Q: The target is an SMI1/KNR4 family protein from Bacillales: MIFEKISFYPGKITYEDFDIDINKPLDFEDDGLKEDMFKVQYPDNFILDIGWYSGVNKFNIYIIKDFDWDNPIKKTECDLVDLYSKTETYAVYIRDLLSN

The starting antibody Fv, numbered sequentially along each chain, is: VH: QVQLQQSDAELVKPGASVKISCKASGYDFTEYLMHWVKQKPEQGLEWIGYIDPDNGITKYNEKFKGKATLTADKSSSTAYMQLNSLTSEDSAVYFCKMGHPGYWGQGTTLTVSS VL: DIVMTQSQKFMSTSLGNRVSVTCKASQNIGNNVAWFQQKPGQSPKTLIYSASNRLSGVPDRFTGSGSGTDFTLTINNVQSEDLAEYFCQQNFNLPNTFGGGTKLEIK

Here is the predicted structure of the unmutated complex.
């Protein structure tokens, strides 16, 4: 798993489909680059979502609340080199938000 | 390179308020939570709270509710912590700390002298 | 609150030795531990995050290990500039909490 050292607690990974070789330069024609690549479901209807948007040739990382995809809590675009670190940042961010 | 530059040391009288600043550079200020930490030699390190500079959402350690107020100014990439109703127990070094992976400011020494 | 315990308050060693600083969490926190170095008169500096990941610019003689409840910072080939206090911190739950610190002396 690409994110095996990232804790997503208290979320649960509900979708993971990374069919790309992260140790090679990206091939923008790779069928593994798709809009639904990784999803974590959290309490309080928070979702962390990762996909590839071919229109801009970037990964998109979203934090969504209450299924409001039009108004994400957080959204960022990144290249593969930054994907792990930004995903970890967002996982820690959600965990801190949901702590009591 | 990430840098968190805090305001200068403060010497204040009991009952006063103080506002400590933390100016961020070298990263996207709005993408990370900003945490605040208190350090006293005999009591160690204590987490005060955080602010999300993007939207102003805060969370406080229960021990510091009513004592600390966290704010942020996106346009200047600066976070602030106001401490109210100061007593000698508030004398400490205060740090801002970027969220994960966790870069620290240089610290601001607060001395509350009766 | 999660209690982080560093049972050794003081440690003394010689240049070139290997030392291990330990930290115990009061519950399972996965790998959600960071280690900080604080030299006298200075602010803390992050060495290790996520239990074992070295922050950029940190010498490779610093290593972190452990998961769950028991965590270790190991300093190989101790140098004179390693004179500092070392803290663990959990970032699993709020409030984030710190160990009491371990002061390392170089003789």
């Amino acid at each position: 798993m690409i994110f095996e050292k990232i804790s997503f607690y208290p979320g649960k990974i509900t979708y993971e489909d990374f069919d790309i070789d992260i140790n090679k330069p990206l091939d923008f024609e790779d069928d593994g680059l798709k809009e639904d690549m990784f999803k974590v479901q959290y309490p309080d209807n928070f979702i962390l979502d990762i996909g590839w948007y071919s229109g801009v040739n970037k990964f998109n990382i979203y934090i969504i609340k209450d299924f409001d995809w039009d108004n994400p809590i957080k959204k960022t675009e990144c290249d593969l080199v930054d994907l792990y670190s930004k995903t970890e940042t967002y996982a820690v961010y959600i965990r801190d938000l949901l702590s009591n | 390179q990430v840098q968190l530059q805090q305001s200068d040391a403060e010497l204040v009288k009991p009952g006063a308020s103080v506002k400590i600043s933390c100016k961020a550079s070298g990263y996207d200020f709005t993408e990370y939570l900003m945490h605040w930490v208190k350090q006293k030699p005999e009591q160690g390190l204590e987490w005060i709270g955080y602010i999300d500079p993007d939207n102003g959402i805060t969370k406080y350690n229960e021990k510091f509710k009513g004592k600390a107020t966290l704010t942020a100014d996106k346009s200047s990439s600066t976070a602030y912590m106001q401490l109210n109703s100061l007593t000698s127990e508030d004398s400490a070094v205060y740090f801002c700390k970027m969220g994960h992976p966790g870069y620290w400011g240089q610290g601001t020494t607060l001395t509350v002298s009766s | 609150d999660i209690v982080m315990t560093q049972s050794q308050k003081f440690m003394s060693t010689s240049l070139g030795n290997r030392v291990s600083v330990t930290c115990k969490a009061s519950q399972n926190i996965g790998n959600n531990v960071a280690w900080f170095q604080q030299k006298p008169g200075q602010s803390p500096k992050t060495l290790i995050y996520s239990a074992s990941n070295r922050l950029s610019g940190v010498p490779d003689r610093f290593t972190g290990s452990g998961s769950g409840t028991d965590f270790t910072l190991t300093i190989n080939n101790v140098q004179s500039e390693d004179l500092a206090e070392y803290f663990c911190q959990q970032n699993f739950n709020l409030p984030n909490t710190f160990g009491g610190g371990t002061k390392l002396e170089i003789k």

A: All structures and binding changes here are computed, reflecting how a model judges each variant's interface, and none is measured.

Q: Heavy-chain Tyr32 rests against target Thr89, while light-chain Gly30 and Asn96 make no steady contact. How do heavy-chain Y32H and light-chain G30R and N96H change affinity?

A: They probably raise it greatly, and this design becomes the reference. His32 stays against Thr89, Arg30 reaches target Tyr9, and His96 hydrogen-bonds to target Asp96. Engaging two idle positions may help, though credit cannot be divided.

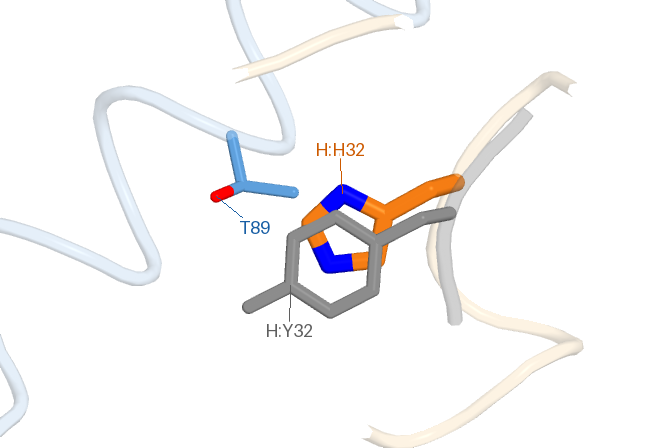
Heavy-chain Y32H beside target Thr89, with the old side chain gray, the new one orange and target residues blue. The close-ups each come from a single predicted structure, whose polar contacts are dashed; only those that persist from model to model count as bonds in the text.

Q: Heavy-chain Tyr50 holds target Asp96, heavy-chain Asp52 bonds to target Lys74 and Tyr93, and light-chain Leu94 meets target Ser99. Does binding survive heavy-chain Y50L and D52E with light-chain L94M?

A: Yes, it is predicted to stay about intact, so the reference stands. Glu52 keeps the salt bridge, and Leu50 and Met94 preserve the packing, perhaps making up for lost hydrogen bonds to target Asp96 and Ser99.

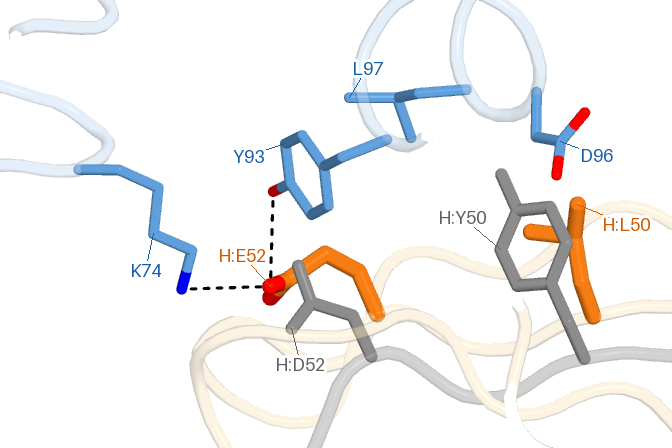
Heavy-chain D52E and Y50L with target Lys74, Tyr93, Asp96 and Leu97.

Q: Light-chain Phe92 lies against target Tyr9. Tell me whether the F92I variant gains or loses affinity.

A: It gains predicted affinity and becomes the reference. Ile92 touches the same tyrosine, so the contacts don't explain the gain; a compact, branched side chain may simply fit better.

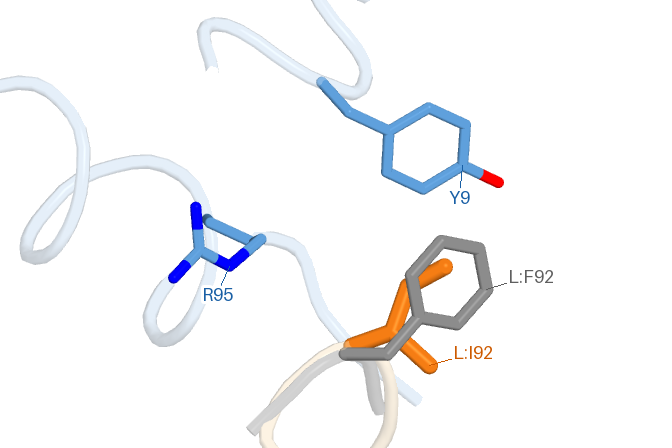
Light-chain F92I with target Tyr9 and Arg95.

Q: Heavy-chain Glu31 hydrogen-bonds to target Tyr90, heavy-chain His32 touches target Thr89, and light-chain Leu94 meets target Ser99. Imagine heavy-chain E31Y and H32Y with light-chain L94Q. How would affinity compare?

A: Predicted affinity is far lower than the reference's, and the model finds no reliable binding arrangement. Two adjacent tyrosines might crowd the target helix, but that is conjecture.

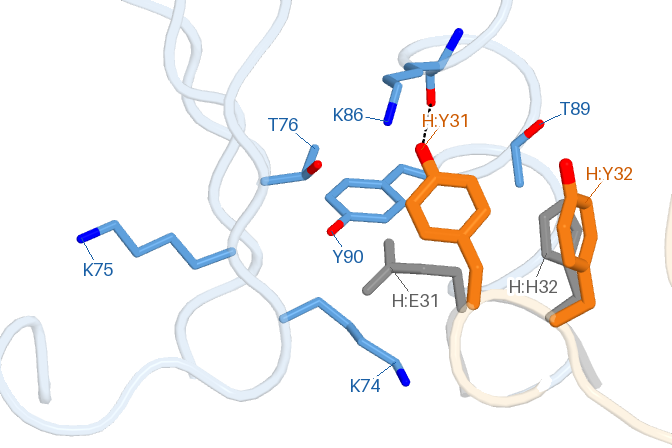
Heavy-chain E31Y and H32Y near target Thr89 and Tyr90.

Q: Heavy-chain His32 touches target Thr89; light-chain Ile92 and His96 contact target Tyr9 and Asp96. What do heavy-chain H32Y and light-chain I92G and H96N do to affinity?

A: They probably lower it sharply, leaving the binder's placement uncertain. Both histidines revert and position 92 loses its side chain, which plausibly removes several supports at once.

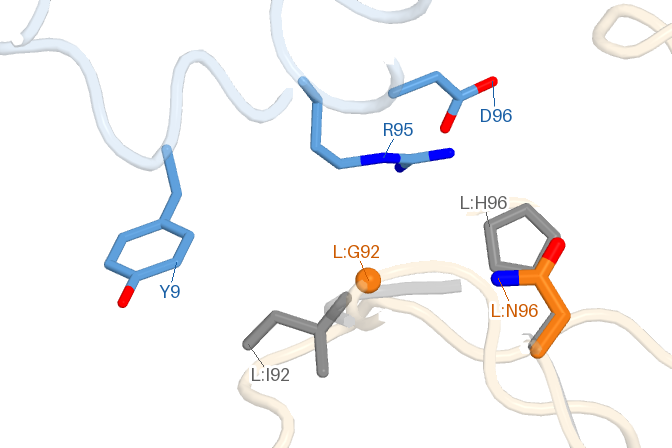
Light-chain I92G and H96N with target Tyr9, Arg95 and Asp96.

Q: Heavy-chain Gly99 grazes target Val92, heavy-chain His100 nestles against target Glu88, Thr89 and Val92, and light-chain Asn93 brushes target Ser99. Does binding withstand heavy-chain G99W and H100S with light-chain N93S?

A: No, it is predicted to weaken greatly, with no trustworthy complex. Tryptophan may not fit where glycine sat, and serine would cover less of the helix than histidine.

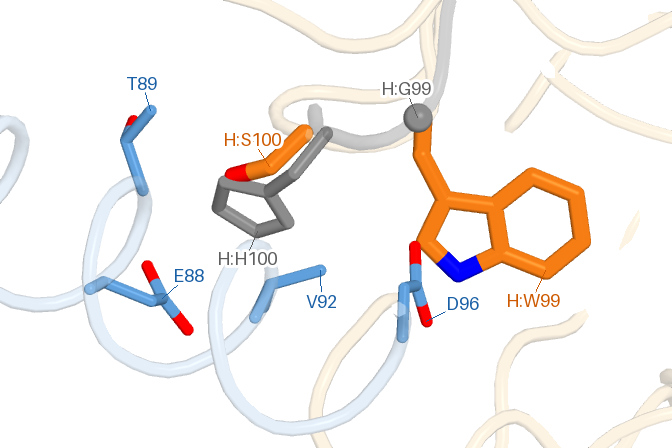
Heavy-chain H100S and G99W with target Glu88, Thr89 and Val92.

Q: Heavy-chain Leu33 lies against target Tyr93 and Asp96; light-chain Ile92 and His96 meet target Tyr9 and Asp96. Is affinity gained or lost with heavy-chain L33D and light-chain I92L and H96R?

A: Much is lost in the prediction, and the docking becomes unreliable. Asp33 would put a negative charge beside target Asp96, a plausible but unisolated cause.

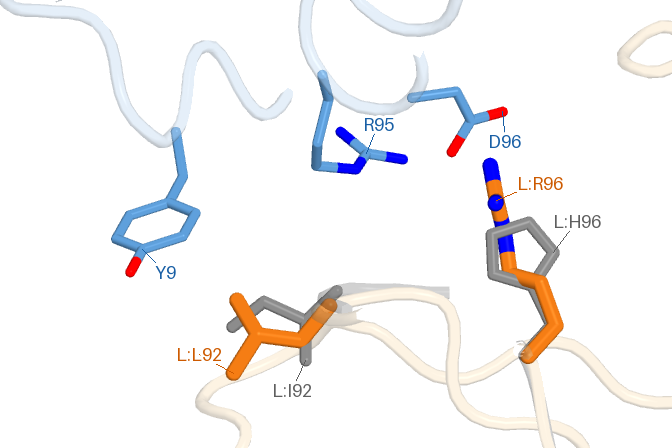
Light-chain H96R and I92L, overlaid on the reference pose, with target Tyr9, Arg95 and Asp96.

Q: Heavy-chain Gly99 and His100 sit by target Val92, and light-chain Leu94 by target Ser99. How would a version with heavy-chain G99L and H100F and light-chain L94I compare?

A: Its expected affinity is far lower. Leu99 now presses on Val92, Phe100 keeps only target Glu88 and Thr89, and Ile94 adds target Asp96. Heavy-chain Glu31 leaves target Tyr90, suggesting that the added bulk shifts the binder.

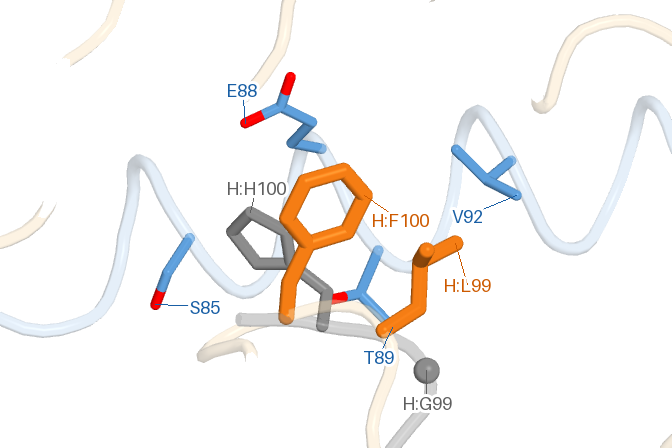
Heavy-chain H100F and G99L, with the reference overlaid on the new pose, near target Glu88, Thr89 and Val92.

Q: Heavy-chain Asp54 forms a salt bridge with target Lys74, light-chain Asn91 bonds through its backbone to target Arg95, and light-chain Ile92 touches target Tyr9. How do heavy-chain D54S and light-chain N91Y and I92G change affinity?

A: They probably lower it. Ser54 hydrogen-bonds to Lys74, Tyr91 trades Arg95 for target Val92, and Gly92 only skims Arg95. Losing the packing on Tyr9 may be the cost.

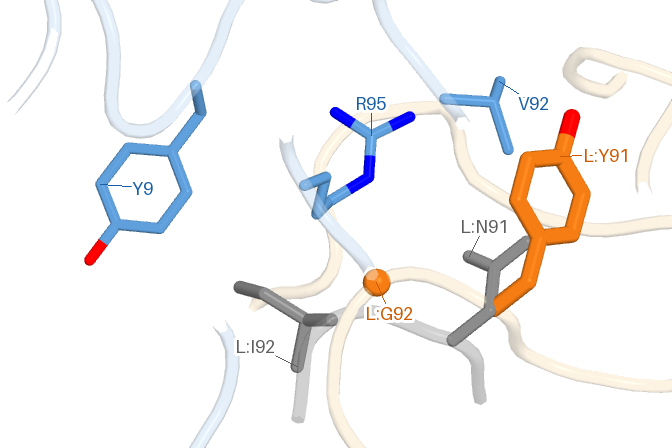
Light-chain N91Y and I92G with target Tyr9, Val92 and Arg95.

Q: Heavy-chain Glu31 holds target Tyr90, light-chain framework Tyr49 packs and hydrogen-bonds with target Glu88, and light-chain Leu94 meets target Ser99. Does binding survive heavy-chain E31D with light-chain Y49G and L94N?

A: No, the model has it weakening. Asp31 keeps Tyr90, but Gly49 loses contact, Asn94 moves to target Asn100, and light-chain His96 lets go of target Asp96. A new bond from light-chain Asn53 to Glu88 apparently cannot offset these changes.

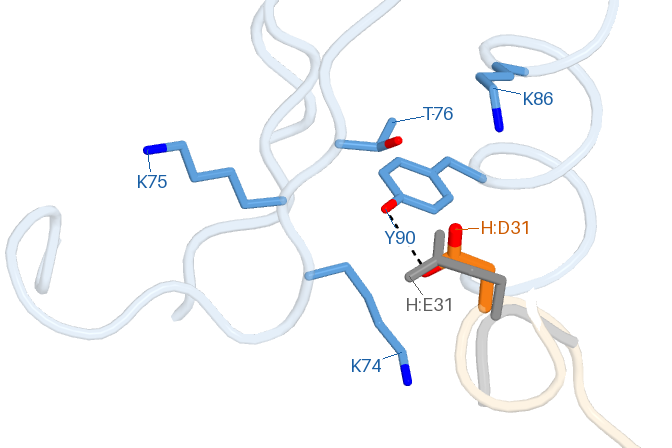
Heavy-chain E31D near target Lys74 and Tyr90.

Q: Heavy-chain Tyr50 and Lys59 hydrogen-bond to the target backbone at Asp96, Leu97 and Ser99, near light-chain Leu94. Tell me whether heavy-chain Y50R and K59R with light-chain L94E gain or lose affinity.

A: They lose a great deal of predicted affinity. Both arginines make only glancing contact, although Glu94 stays on Ser99, and heavy-chain Asp52 loses its salt bridge to target Lys74. The helix end seems to need precisely placed donors more than positive charge.

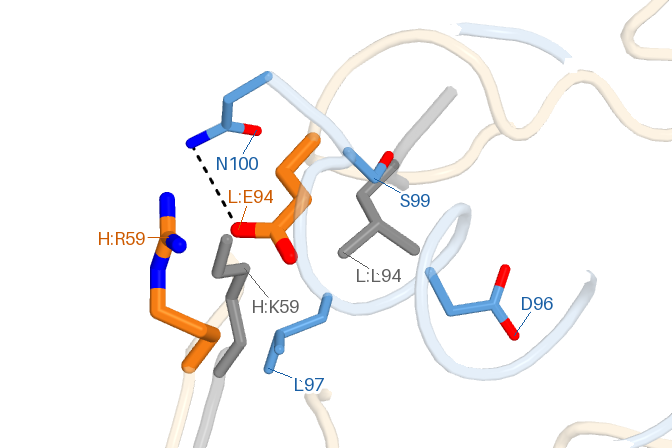
Light-chain L94E and heavy-chain K59R with target Asp96, Leu97, Ser99 and Asn100.

Q: Light-chain Leu94 touches target Ser99 and bonds to it through the backbone. Imagine L94R alone. How would affinity compare?

A: It is predicted to be lower than the reference's. Arg94 makes new hydrogen bonds with target Ser99 and Asn100, but heavy-chain Lys59 loses its own to target Leu97 and Ser99. The arginine may displace or repel that lysine.

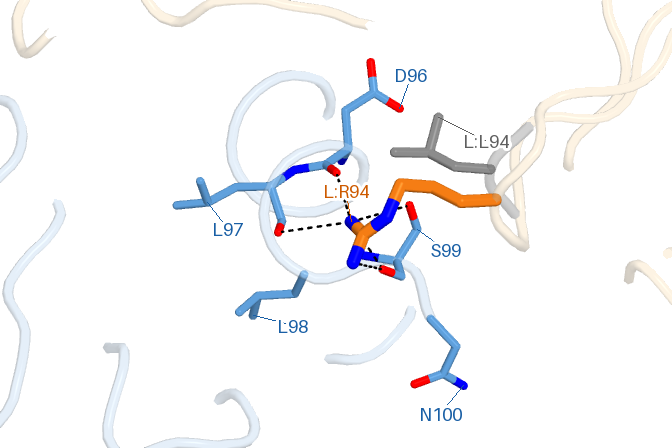
Light-chain L94R with target Leu97, Ser99 and Asn100.

Q: Heavy-chain Glu31 and Tyr50 bond to target Tyr90 and Asp96, and light-chain Leu94 to target Ser99. How do heavy-chain E31L and Y50N with light-chain L94E affect affinity?

A: They probably reduce it steeply, and no convincing complex emerges. Leucine's side chain cannot hydrogen-bond and asparagine offers little packing, so two separate anchors may loosen.

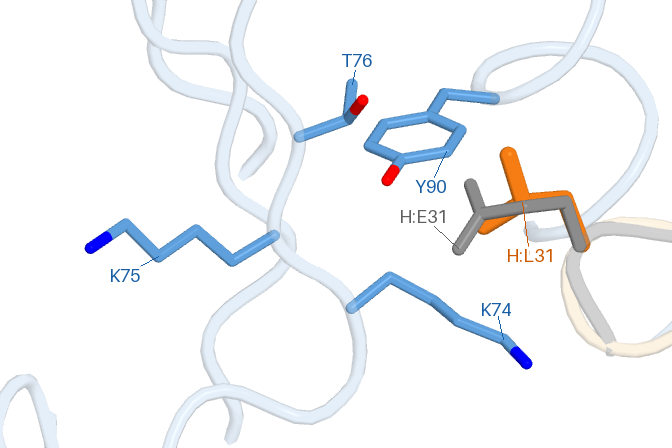
Heavy-chain E31L near target Lys74 and Tyr90.

Q: Heavy-chain His32 touches target Thr89. Light-chain Asn32 hydrogen-bonds to target Ser7 and Arg95, and light-chain Asn91 to Arg95. Does binding stay intact with heavy-chain H32Y and light-chain N32L and N91Q?

A: No, predicted binding falls steeply, with no dependable pose to inspect. Every design restoring heavy-chain Tyr32 has fared this way, though always alongside other replacements.

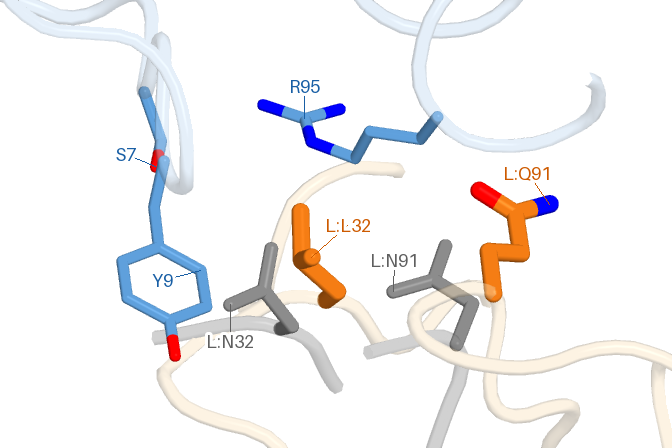
Light-chain N32L and N91Q with target Ser7, Tyr9 and Arg95.

Q: Heavy-chain Asp54 pairs with target Lys74, and light-chain Asn32 and Asn91 bond to target Arg95. Is affinity gained or lost with heavy-chain D54S and light-chain N32L and N91Q?

A: Predicted affinity is gained, making this the reference. Ser54 hydrogen-bonds to Lys74, Leu32 settles against target Tyr9 and Arg95, and Gln91 lightly touches Arg95 and target Asp96. Nonpolar packing may suit this patch. The same light-chain pair appears in the previous design, which casts further suspicion on H32Y, although D54S also differs.

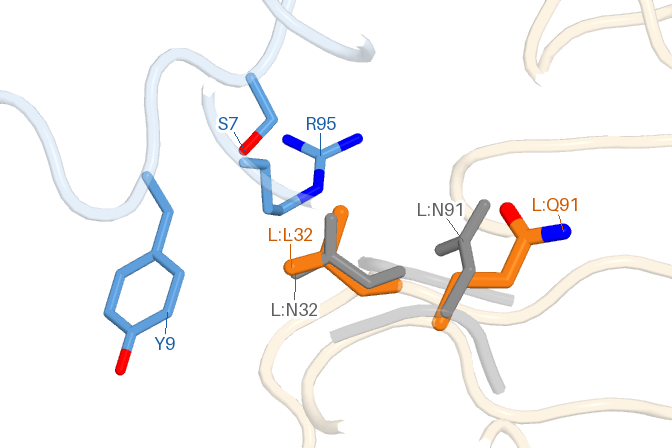
Light-chain N32L and N91Q beside target Ser7, Tyr9 and Arg95.

Q: Which design is best overall?

A: That last one, with a confident modelled interface and far better predicted binding than the start. It carries heavy-chain Y32H and D54S and light-chain G30R, N32L, N91Q, F92I and N96H: VH: QVQLQQSDAELVKPGASVKISCKASGYDFTEHLMHWVKQKPEQGLEWIGYIDPSNGITKYNEKFKGKATLTADKSSSTAYMQLNSLTSEDSAVYFCKMGHPGYWGQGTTLTVSS VL: DIVMTQSQKFMSTSLGNRVSVTCKASQNIRNLVAWFQQKPGQSPKTLIYSASNRLSGVPDRFTGSGSGTDFTLTINNVQSEDLAEYFCQQQINLPHTFGGGTKLEIK

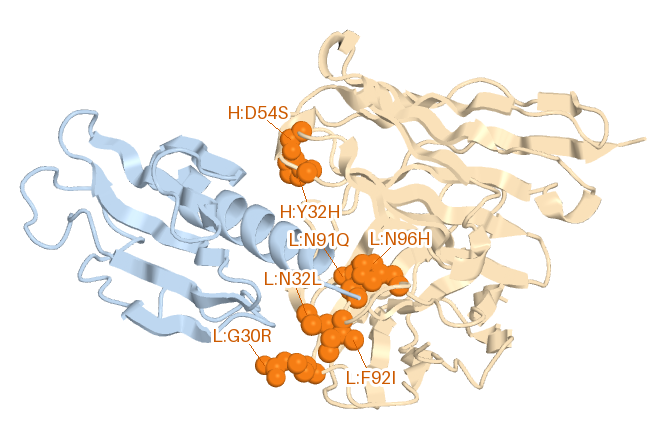
The final complex, with the target pale blue, the binder pale orange and side chains changed from the start as orange spheres.

Q: What does this target want from a binder?

A: The predictions favor a close fit along the target helix from Glu88 to Leu98. On the heavy chain, that means an acid at 31 for target Tyr90, histidines at 32 and 100, leucine at 33 and glycine at 99. They also favor an acid at 52 and a polar residue at 54 for target Lys74, with tyrosine or leucine at 50 and lysine at 59 by the helix end.

On the light chain, they favor Arg30, Leu32 and Ile92 around target Tyr9, Tyr49 against target Glu88, His96 for target Asp96, and leucine or methionine at 94.

They disfavor tyrosine at heavy-chain 32, an acid at heavy-chain 33, bulk at heavy-chain 99, glycine at light-chain 49 or 92, and charge at light-chain 94. Only light-chain F92I and L94R appear alone, so the other preferences are inferred from combinations.